# Reading a minibinder interface on a phytocyanin domain, mutant by mutant

The target is a phytocyanin domain-containing protein from Mikania micrantha, possibly one domain of a longer chain.

Target sequence: MAYVKLNFVVITTIMMAYMHFPTMMAATAYVFGGAYKWTLPPIPNFYKEWTKEKKFFTFDRYYIWFKKKEHTFAEVESKKAYDTCNATTALYVVDDPGGLVITLKEVGVYYFFCTLHCKEGHKVSIEVN

Starting minibinder: GLLAQYEYEAKSSKEISALIRFAFELRKEFAEEKGVPLEKISIDIIMGKKDPFKRTIQIHSEEAMTEEEAEKLGKKLLEKVENQ

The predicted pose of the binder on its target:
Amino acid sequence: MAYVKLNFVVITTIMMAYMHFPTMMAATAYVFGGAYKWTLPPIPNFYKEWTKEKKFFTFDRYYIWFKKKEHTFAEVESKKAYDTCNATTALYVVDDPGGLVITLKEVGVYYFFCTLHCKEGHKVSIEVN
Amino acid sequence: GLLAQYEYEAKSSKEISALIRFAFELRKEFAEEKGVPLEKISIDIIMGKKDPFKRTIQIHSEEAMTEEEAEKLGKKLLEKVENQ
Repeated sequence: MAYVKLNFVVITTIMMAYMHFPTMMAATAYVFGGAYKWTLPPIPNFYKEWTKEKKFFTFDRYYIWFKKKEHTFAEVESKKAYDTCNATTALYVVDDPGGLVITLKEVGVYYFFCTLHCKEGHKVSIEVN
Repeated sequence: GLLAQYEYEAKSSKEISALIRFAFELRKEFAEEKGVPLEKISIDIIMGKKDPFKRTIQIHSEEAMTEEEAEKLGKKLLEKVENQ
């Protein structure tokens, strides 16, 4: 008997909210490293493997979680700086995340690493389509 | 939903780092003051490739923050970065 009270306006509003809100929040949000989060990888290619099977699009959101003072989060502009773990030209270095959220608005490859553990594989590249 | 949006052009990598640090500080301060969960408030830093020193700052919330509160928070953020 309670289900008969819903009308098209309410149903349309609920569907629009679901299509708009859950898709933007659930389908486009990632945690770097998933449940492992942003930390010293258990194997050198862990973050590379984490990116496999995923497709990243413009305006996807990325959560970076790590304990204060245990890691850093830096972005560099070039593959060369990324491959050599060279933070001299980093766009930023964060050492106290508080729950860092970034959005990547343009297509291309973005390069991130921990300045402390990059050579141990604490790095990730994101190809945005 | 999106409550406020700001454009910021950093003069250096230190200013980008300060922007990010102050965004998290102010988000935490607001959440503690209002007694709302941190996950209900988001200050997103939008990154690009073509102009990596330009950042778009978006403040998002569902029912934990008003548009007026978001504007005050965003203006406070930009003032703190500019006074760095």

Every structure and every outcome below is a model's prediction; none of it has been measured in a lab.

## The second strand and the first helix

The first mutant is I45T + I46T + E62L, with two replacements in the binder's second strand and one in a loop. It is predicted to weaken binding by a large margin, so the starting design stays the current lead. There, binder I45 pairs backbone to backbone with target T103, I46 packs against target T103 and K105, and E62 has no lasting target contact. The model finds no reliable placement for the mutant, so its new contacts can't be read. Threonine is smaller and more polar than isoleucine, which may cost greasy contact along the strand, but the three replacements can't be separated.

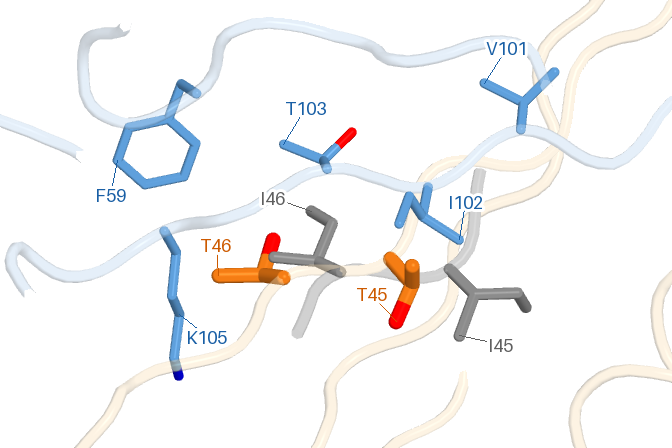
Old side chains in gray, new ones in orange and target residues in blue: I45T and I46T laid onto the earlier design's pose, near F59, V101, I102, T103 and K105. Only one of the repeated predictions is pictured each time, with dashes for its possible hydrogen bonds; the discussion ignores those that don't recur across predictions.

Next comes I20E + K50E, one replacement in helix 1 and one in the loop after strand 2. The pair is predicted to be severely damaging and isn't kept. In the current lead, binder I20 packs on target Y92, V94 and L100, while K50 uses its own backbone to hydrogen-bond target E106 and also packs against it. Again the mutant has no trustworthy pose. A likely reason is charge: one glutamate would sit in a greasy patch and the other beside an acidic target residue.

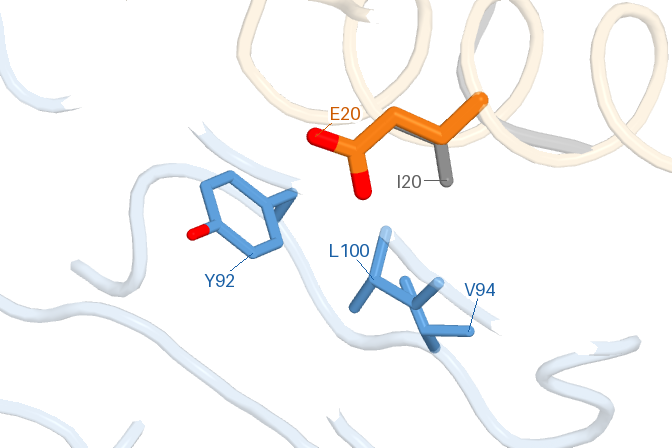
I20E laid onto the earlier design's pose, with target residues Y92, V94 and L100.

I45P takes the strand position on its own. The modelled interaction gets weaker, and the current lead is unchanged. Binder I45 normally bonds backbone to backbone with target T103. Proline has no backbone NH to offer, so it probably spoils this pairing, though the mutant's own contacts are too uncertain to confirm it.

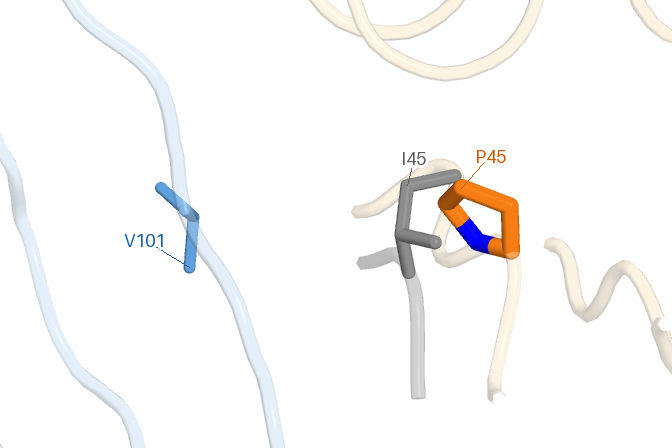
I45P in the second strand, with target residue V101.

## The loop after the second strand, and the helix end

K49P is a single replacement in the loop that follows strand 2. It is predicted to weaken binding greatly, and the lead keeps its lysine. Binder K49 does several jobs: its backbone bonds target E106, its side chain bonds the backbone of target V109, and it packs on E106 and Y110. Proline has neither a backbone NH nor a charged, bond-forming side chain, so it could hardly replace all of that. No dependable pose shows what remains.

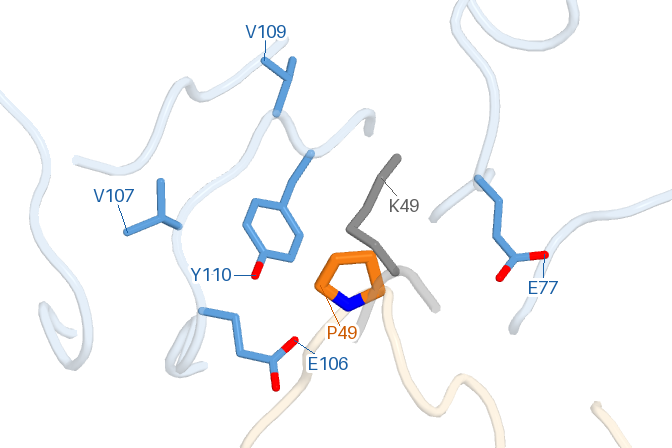
K49P in the loop, with target residues E77, E106, V107, V109 and Y110.

R27E reverses a charge near the far end of helix 1. The replacement is predicted to be highly damaging, so R27 stays. This is harder to explain, because R27 makes no lasting target contact in the current lead and the mutant's placement is unclear. The contacts give no reason; all that is certain is that a positive side chain has become a negative one.

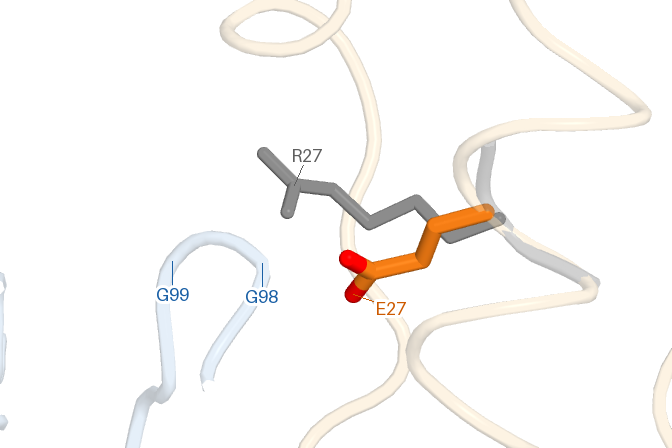
R27E laid onto the earlier design's pose, with target residues G98 and G99.

S13V + F24M + K50Y changes two helix positions and one loop position. Together they are predicted to weaken binding, and none is carried forward. In the lead, binder S13 packs on target L91, F24 packs on P97 and G99, and K50 holds E106 through its backbone. Methionine lacks phenylalanine's flat aromatic ring, which may matter at F24, but the model settles on no clear pose and the blame can't be divided.

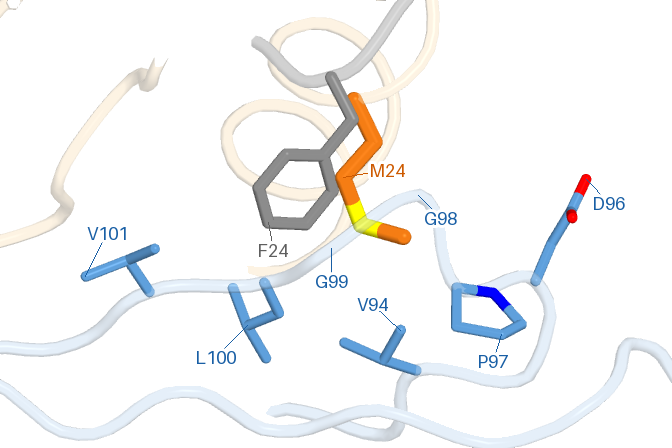
F24M in helix 1, with target residues V94, D96, P97, G98, G99, L100 and V101.

G48D is a single replacement where strand 2 runs into the loop. The modelled interaction gets far weaker, and the glycine remains. Binder G48 only brushes target K105, E106 and Y110. Aspartate adds both bulk and negative charge close to acidic E106, a plausible source of trouble, although the mutant's contacts can't be read with confidence.

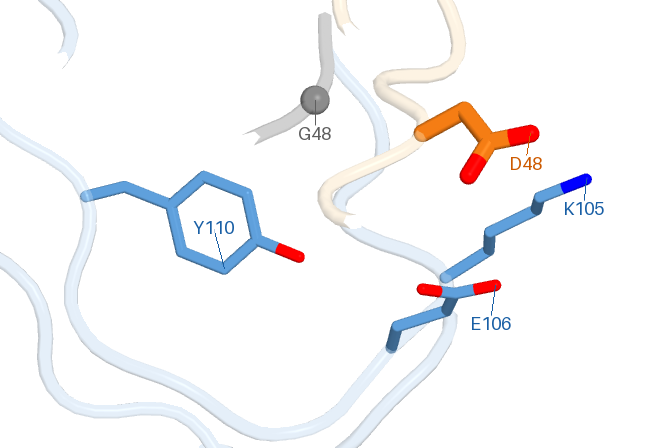
G48D at the start of the loop, with target residues K105, E106 and Y110.

R27Q + I45T + K50G touches the helix, the strand and the loop at once. It is predicted to be strongly damaging, and the current lead stands. R27 has no lasting contact to lose, I45 pairs with target T103 through its backbone, and K50 holds E106. Glycine could still form K50's backbone bond but has no side chain to pack with, which may contribute. With no reliable pose, the three effects stay tangled.

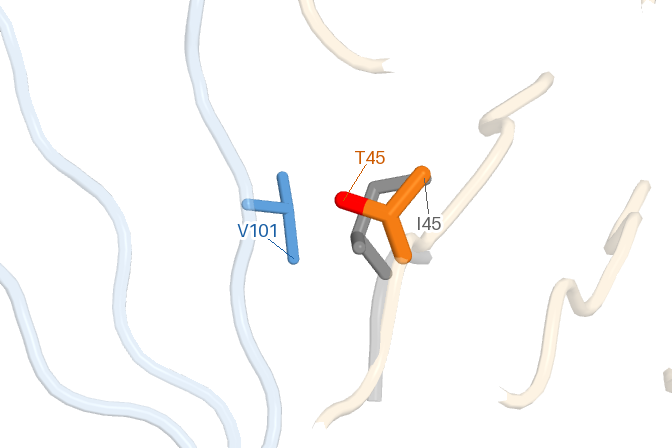
I45T laid onto the earlier design's pose, with target residue V101.

## Position 47 and its neighbors

I20L + D44N + M47R combines one helix replacement with two in strand 2. The trio is predicted to weaken binding, so all three are dropped, but this time the contacts are readable. Binder L20 keeps target Y92 and loses V94 and L100. N44 gives up D44's salt bridge with target R61, packing on V101 and bonding T103 instead. R47 gains salt bridges with target E75 and E77 and keeps its backbone pairing with T103 and K105, but leaves Y92 and I102. The whole pose shifts: Y6 reaches V4, K28 pairs with D96, and F24 trades P97 and G99 for V94. The new salt bridges perhaps don't repay the lost charge pair and greasy contact.

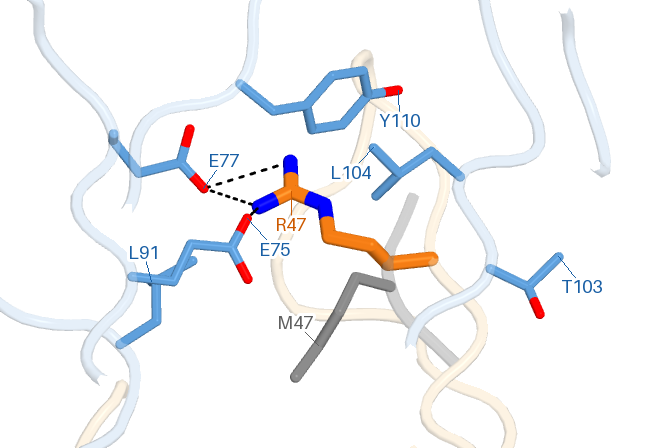
M47R, with the old binder laid onto the new pose and target residues E75, E77, L91, T103, L104 and Y110.

R55N sits in the third strand. It is predicted to be tolerated, with binding about the same, and the lead keeps R55. The arginine only grazes target E75, L91 and Y92, and the asparagine has no lasting contact, so little is lost directly. The pose moves, and elsewhere Y6 packs on target L6, E7 pairs with K5 through backbones, and the S13 side chain bonds the backbone of A90. None of this yields a clear gain.

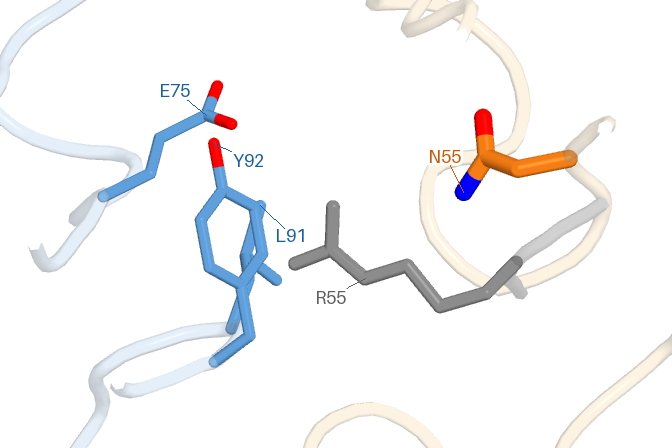
R55N in the third strand, with target residues E75, L91 and Y92.

S13E + G48P + R55Q spans the helix, the turn and the third strand. The combination is predicted to be very damaging and is set aside. In the lead, S13 packs on target L91, while G48 and R55 touch the target only lightly. Proline is far more rigid than glycine, which may not suit the turn at 48. No clear pose emerges, and no single replacement can be blamed.

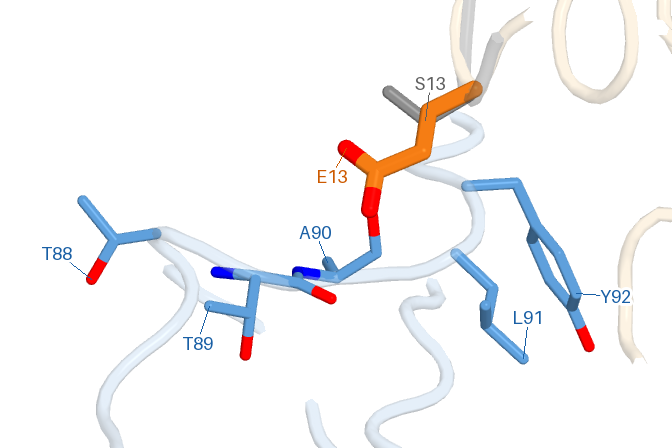
S13E laid onto the earlier design's pose, with target residues T88, T89, A90, L91 and Y92.

S13E + I41V + M47Q is a helix replacement with two in strand 2. The modelled interaction weakens, leaving the current lead in place. M47 packs on target Y92, I102 and L104 and pairs with T103 and K105 through its backbone; I41 has no lasting contact. Glutamine is more polar than methionine, so it may fit the greasy part of that site less well, but the new contacts are unresolved and S13E could matter too.

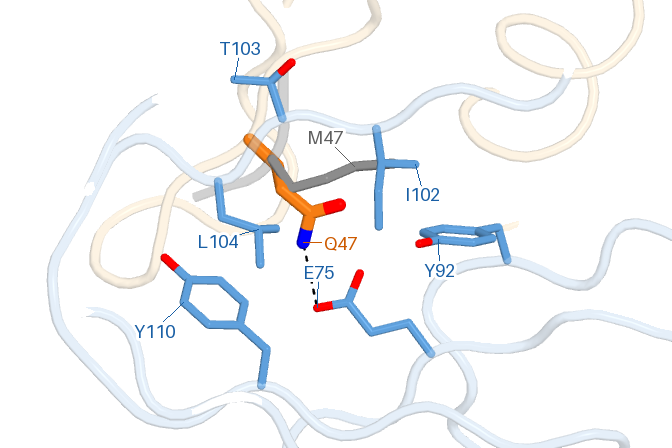
M47Q in the second strand, with target residues E75, Y92, I102, T103, L104 and Y110.

S17Q + M47E + P52R places one replacement in helix 1, one in strand 2 and one in the loop. This mutant is predicted to strengthen binding, and all three carry forward into a new current lead. Q17 keeps S17's side-chain bond to the backbone of target V93. R52 swaps P52's packing on L91 for a salt bridge with E77, still packing on E77. E47 keeps its backbone pairing and packs on L104 and Y110, but sits close to the like-charged E75. The opposite charges at R52 and E77 are the most natural explanation, though the three arrive together and the pose shifts. Y6, Y8 and S42 gain contacts with V4, A2 and G99, while I20 loses V94 and F24 loses P97.

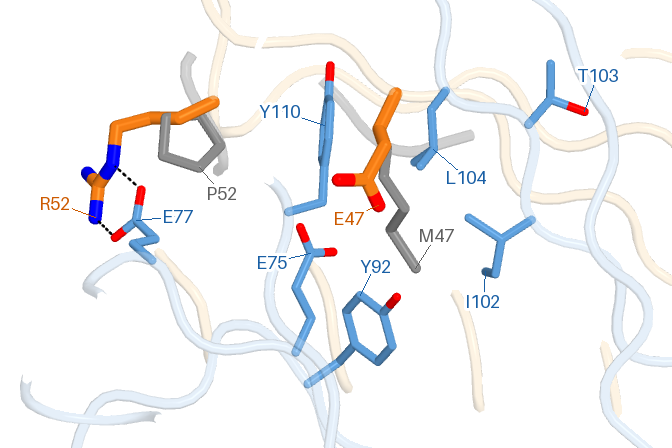
M47E and P52R, with target residues E75, E77, Y92, I102, T103, L104 and Y110.

## The first strand and the start of the helix

Y6F + H60R pairs a first-strand replacement with one in the third strand. It is predicted to be advantageous, and both replacements join the current lead. F6 keeps Y6's packing on target V4 and adds L6. Losing the tyrosine's hydroxyl makes the ring greasier, which plausibly suits those neighbors. R60 sits near target R61, a like charge that doesn't explain a gain. Nearby, G1 and Q5 pair with target I11 and N7 through backbones and L2 packs on V10, while S42 loses G99.

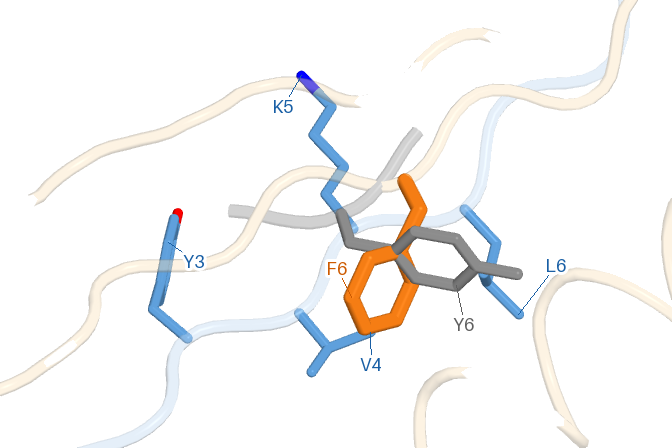
Y6F in the first strand, with target residues Y3, V4, K5 and L6.

S13K is a lone replacement in helix 1. The modelled interaction gets stronger, and K13 becomes part of the current lead. The lysine still packs on target L91, as serine did, and its side chain now also bonds the backbone of T89. Its longer, charged side chain probably accounts for that extra reach. The change isn't free of losses: Q5 drops N7, I16 drops L91 and F24 drops P97, while S42 regains G99.

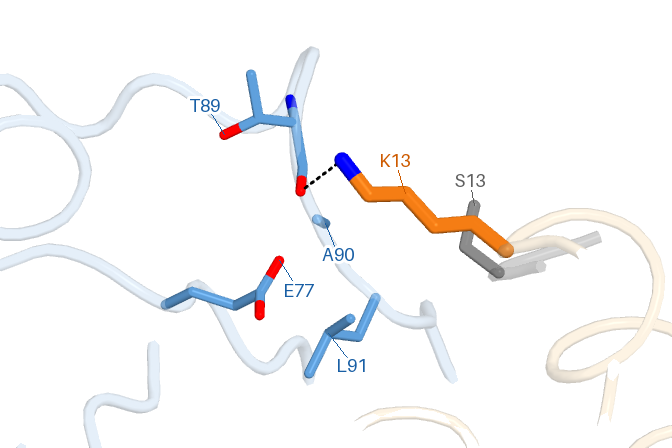
S13K in helix 1, with target residues E77, T89, A90 and L91.

## The third strand and the loop revisited

R55P returns to the third strand. It is predicted to weaken binding, so R55 stays. The arginine barely met the target, and the proline doesn't meet it at all, so direct contact explains little. Proline can't supply a backbone NH, and may therefore disturb the binder's own strand. The pose shifts: F24 loses target L100 and E47 loses its packing on Y110, despite new contacts from F22 to V9, R27 to the backbone of P97, and E47 to Y92.

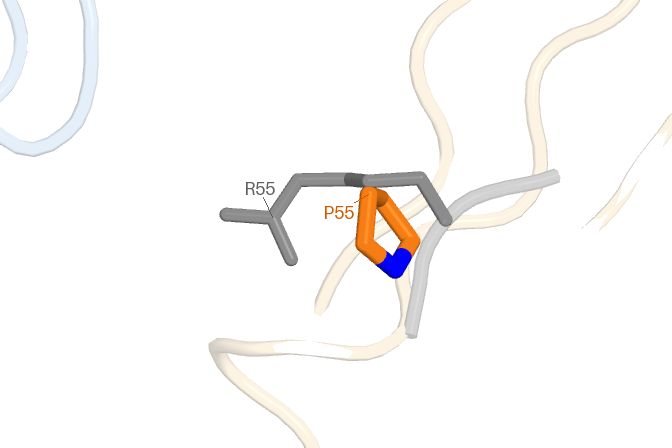
R55P, with the old binder laid onto the new pose; no target residue is close enough to be drawn.

D44I + K49Y replaces two charged residues, one in strand 2 and one in the loop. The pair is predicted to weaken binding drastically, and neither is kept. In the lead, D44 forms a salt bridge with target R61, packs on V101 and bonds T103; K49 bonds E106 through its backbone and V109's backbone through its side chain, and packs on G108 and Y110. Isoleucine can't form the salt bridge, and tyrosine lacks lysine's charge. No dependable pose shows which loss weighs more.

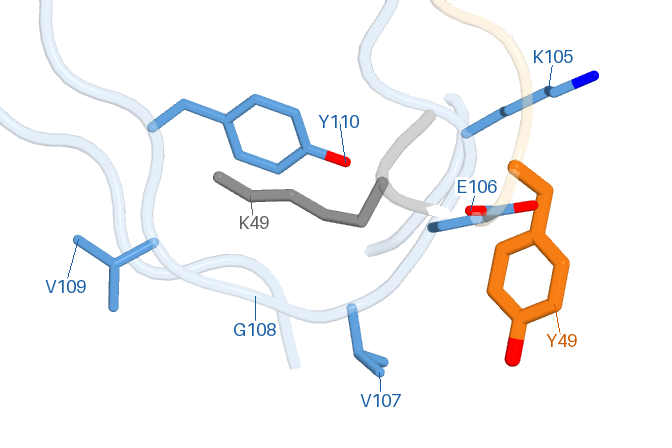
K49Y laid onto the earlier design's pose, with target residues K105, E106, V107, G108, V109 and Y110.

The best design overall is therefore the one that gained S13K, carrying Y6F, S17Q, M47E, P52R and H60R as well. It is predicted to bind far better than the start.

Final minibinder: GLLAQFEYEAKSKKEIQALIRFAFELRKEFAEEKGVPLEKISIDIIEGKKDRFKRTIQIRSEEAMTEEEAEKLGKKLLEKVENQ

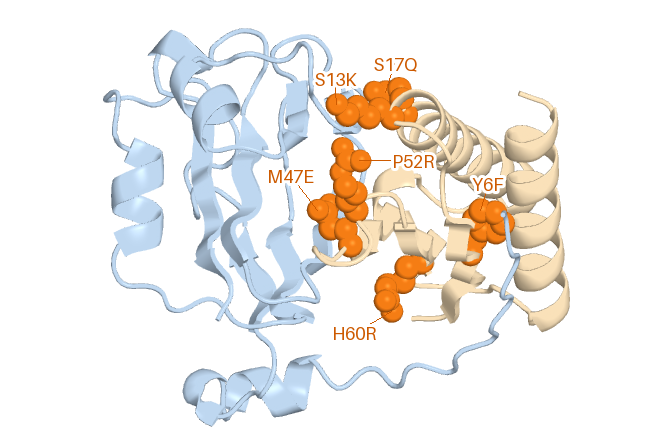
The whole final complex, with the target in pale blue, the binder in pale orange and the side chains that differ from the start as orange spheres.

## What this target wants from a binder

The predictions favor a second strand that pairs cleanly with the target's V101 to K105 stretch. Keep I45: proline is damaging there by itself, and threonine appears only in mutants that fail badly in the model. D44 is worth keeping for its salt bridge with R61, though both of its replacements came with others.

In the loop, K49 looks central. Proline alone is very damaging, and tyrosine does no better alongside D44I. Keep G48 too, since aspartate alone is costly. K50 is best left alone, with less certainty, because it was only ever changed in company.

On the helix, position 13 favors lysine, the clearest single gain; valine and glutamate appear only in weaker mutants, never alone. I20 suits the greasy surface around Y92, and R27 should not become acidic, even though the early contacts don't say why.

Near the target's acidic E77, a positive residue such as R52 makes sense. Position 47 gives no simple charge rule: glutamate sits in a stronger combination, arginine and glutamine in weaker ones. At position 6, a greasy aromatic ring fits V4 and L6, with H60R sharing the credit. R55 tolerates asparagine but not proline, so avoid proline in the strands and this loop unless the backbone there is known to be free.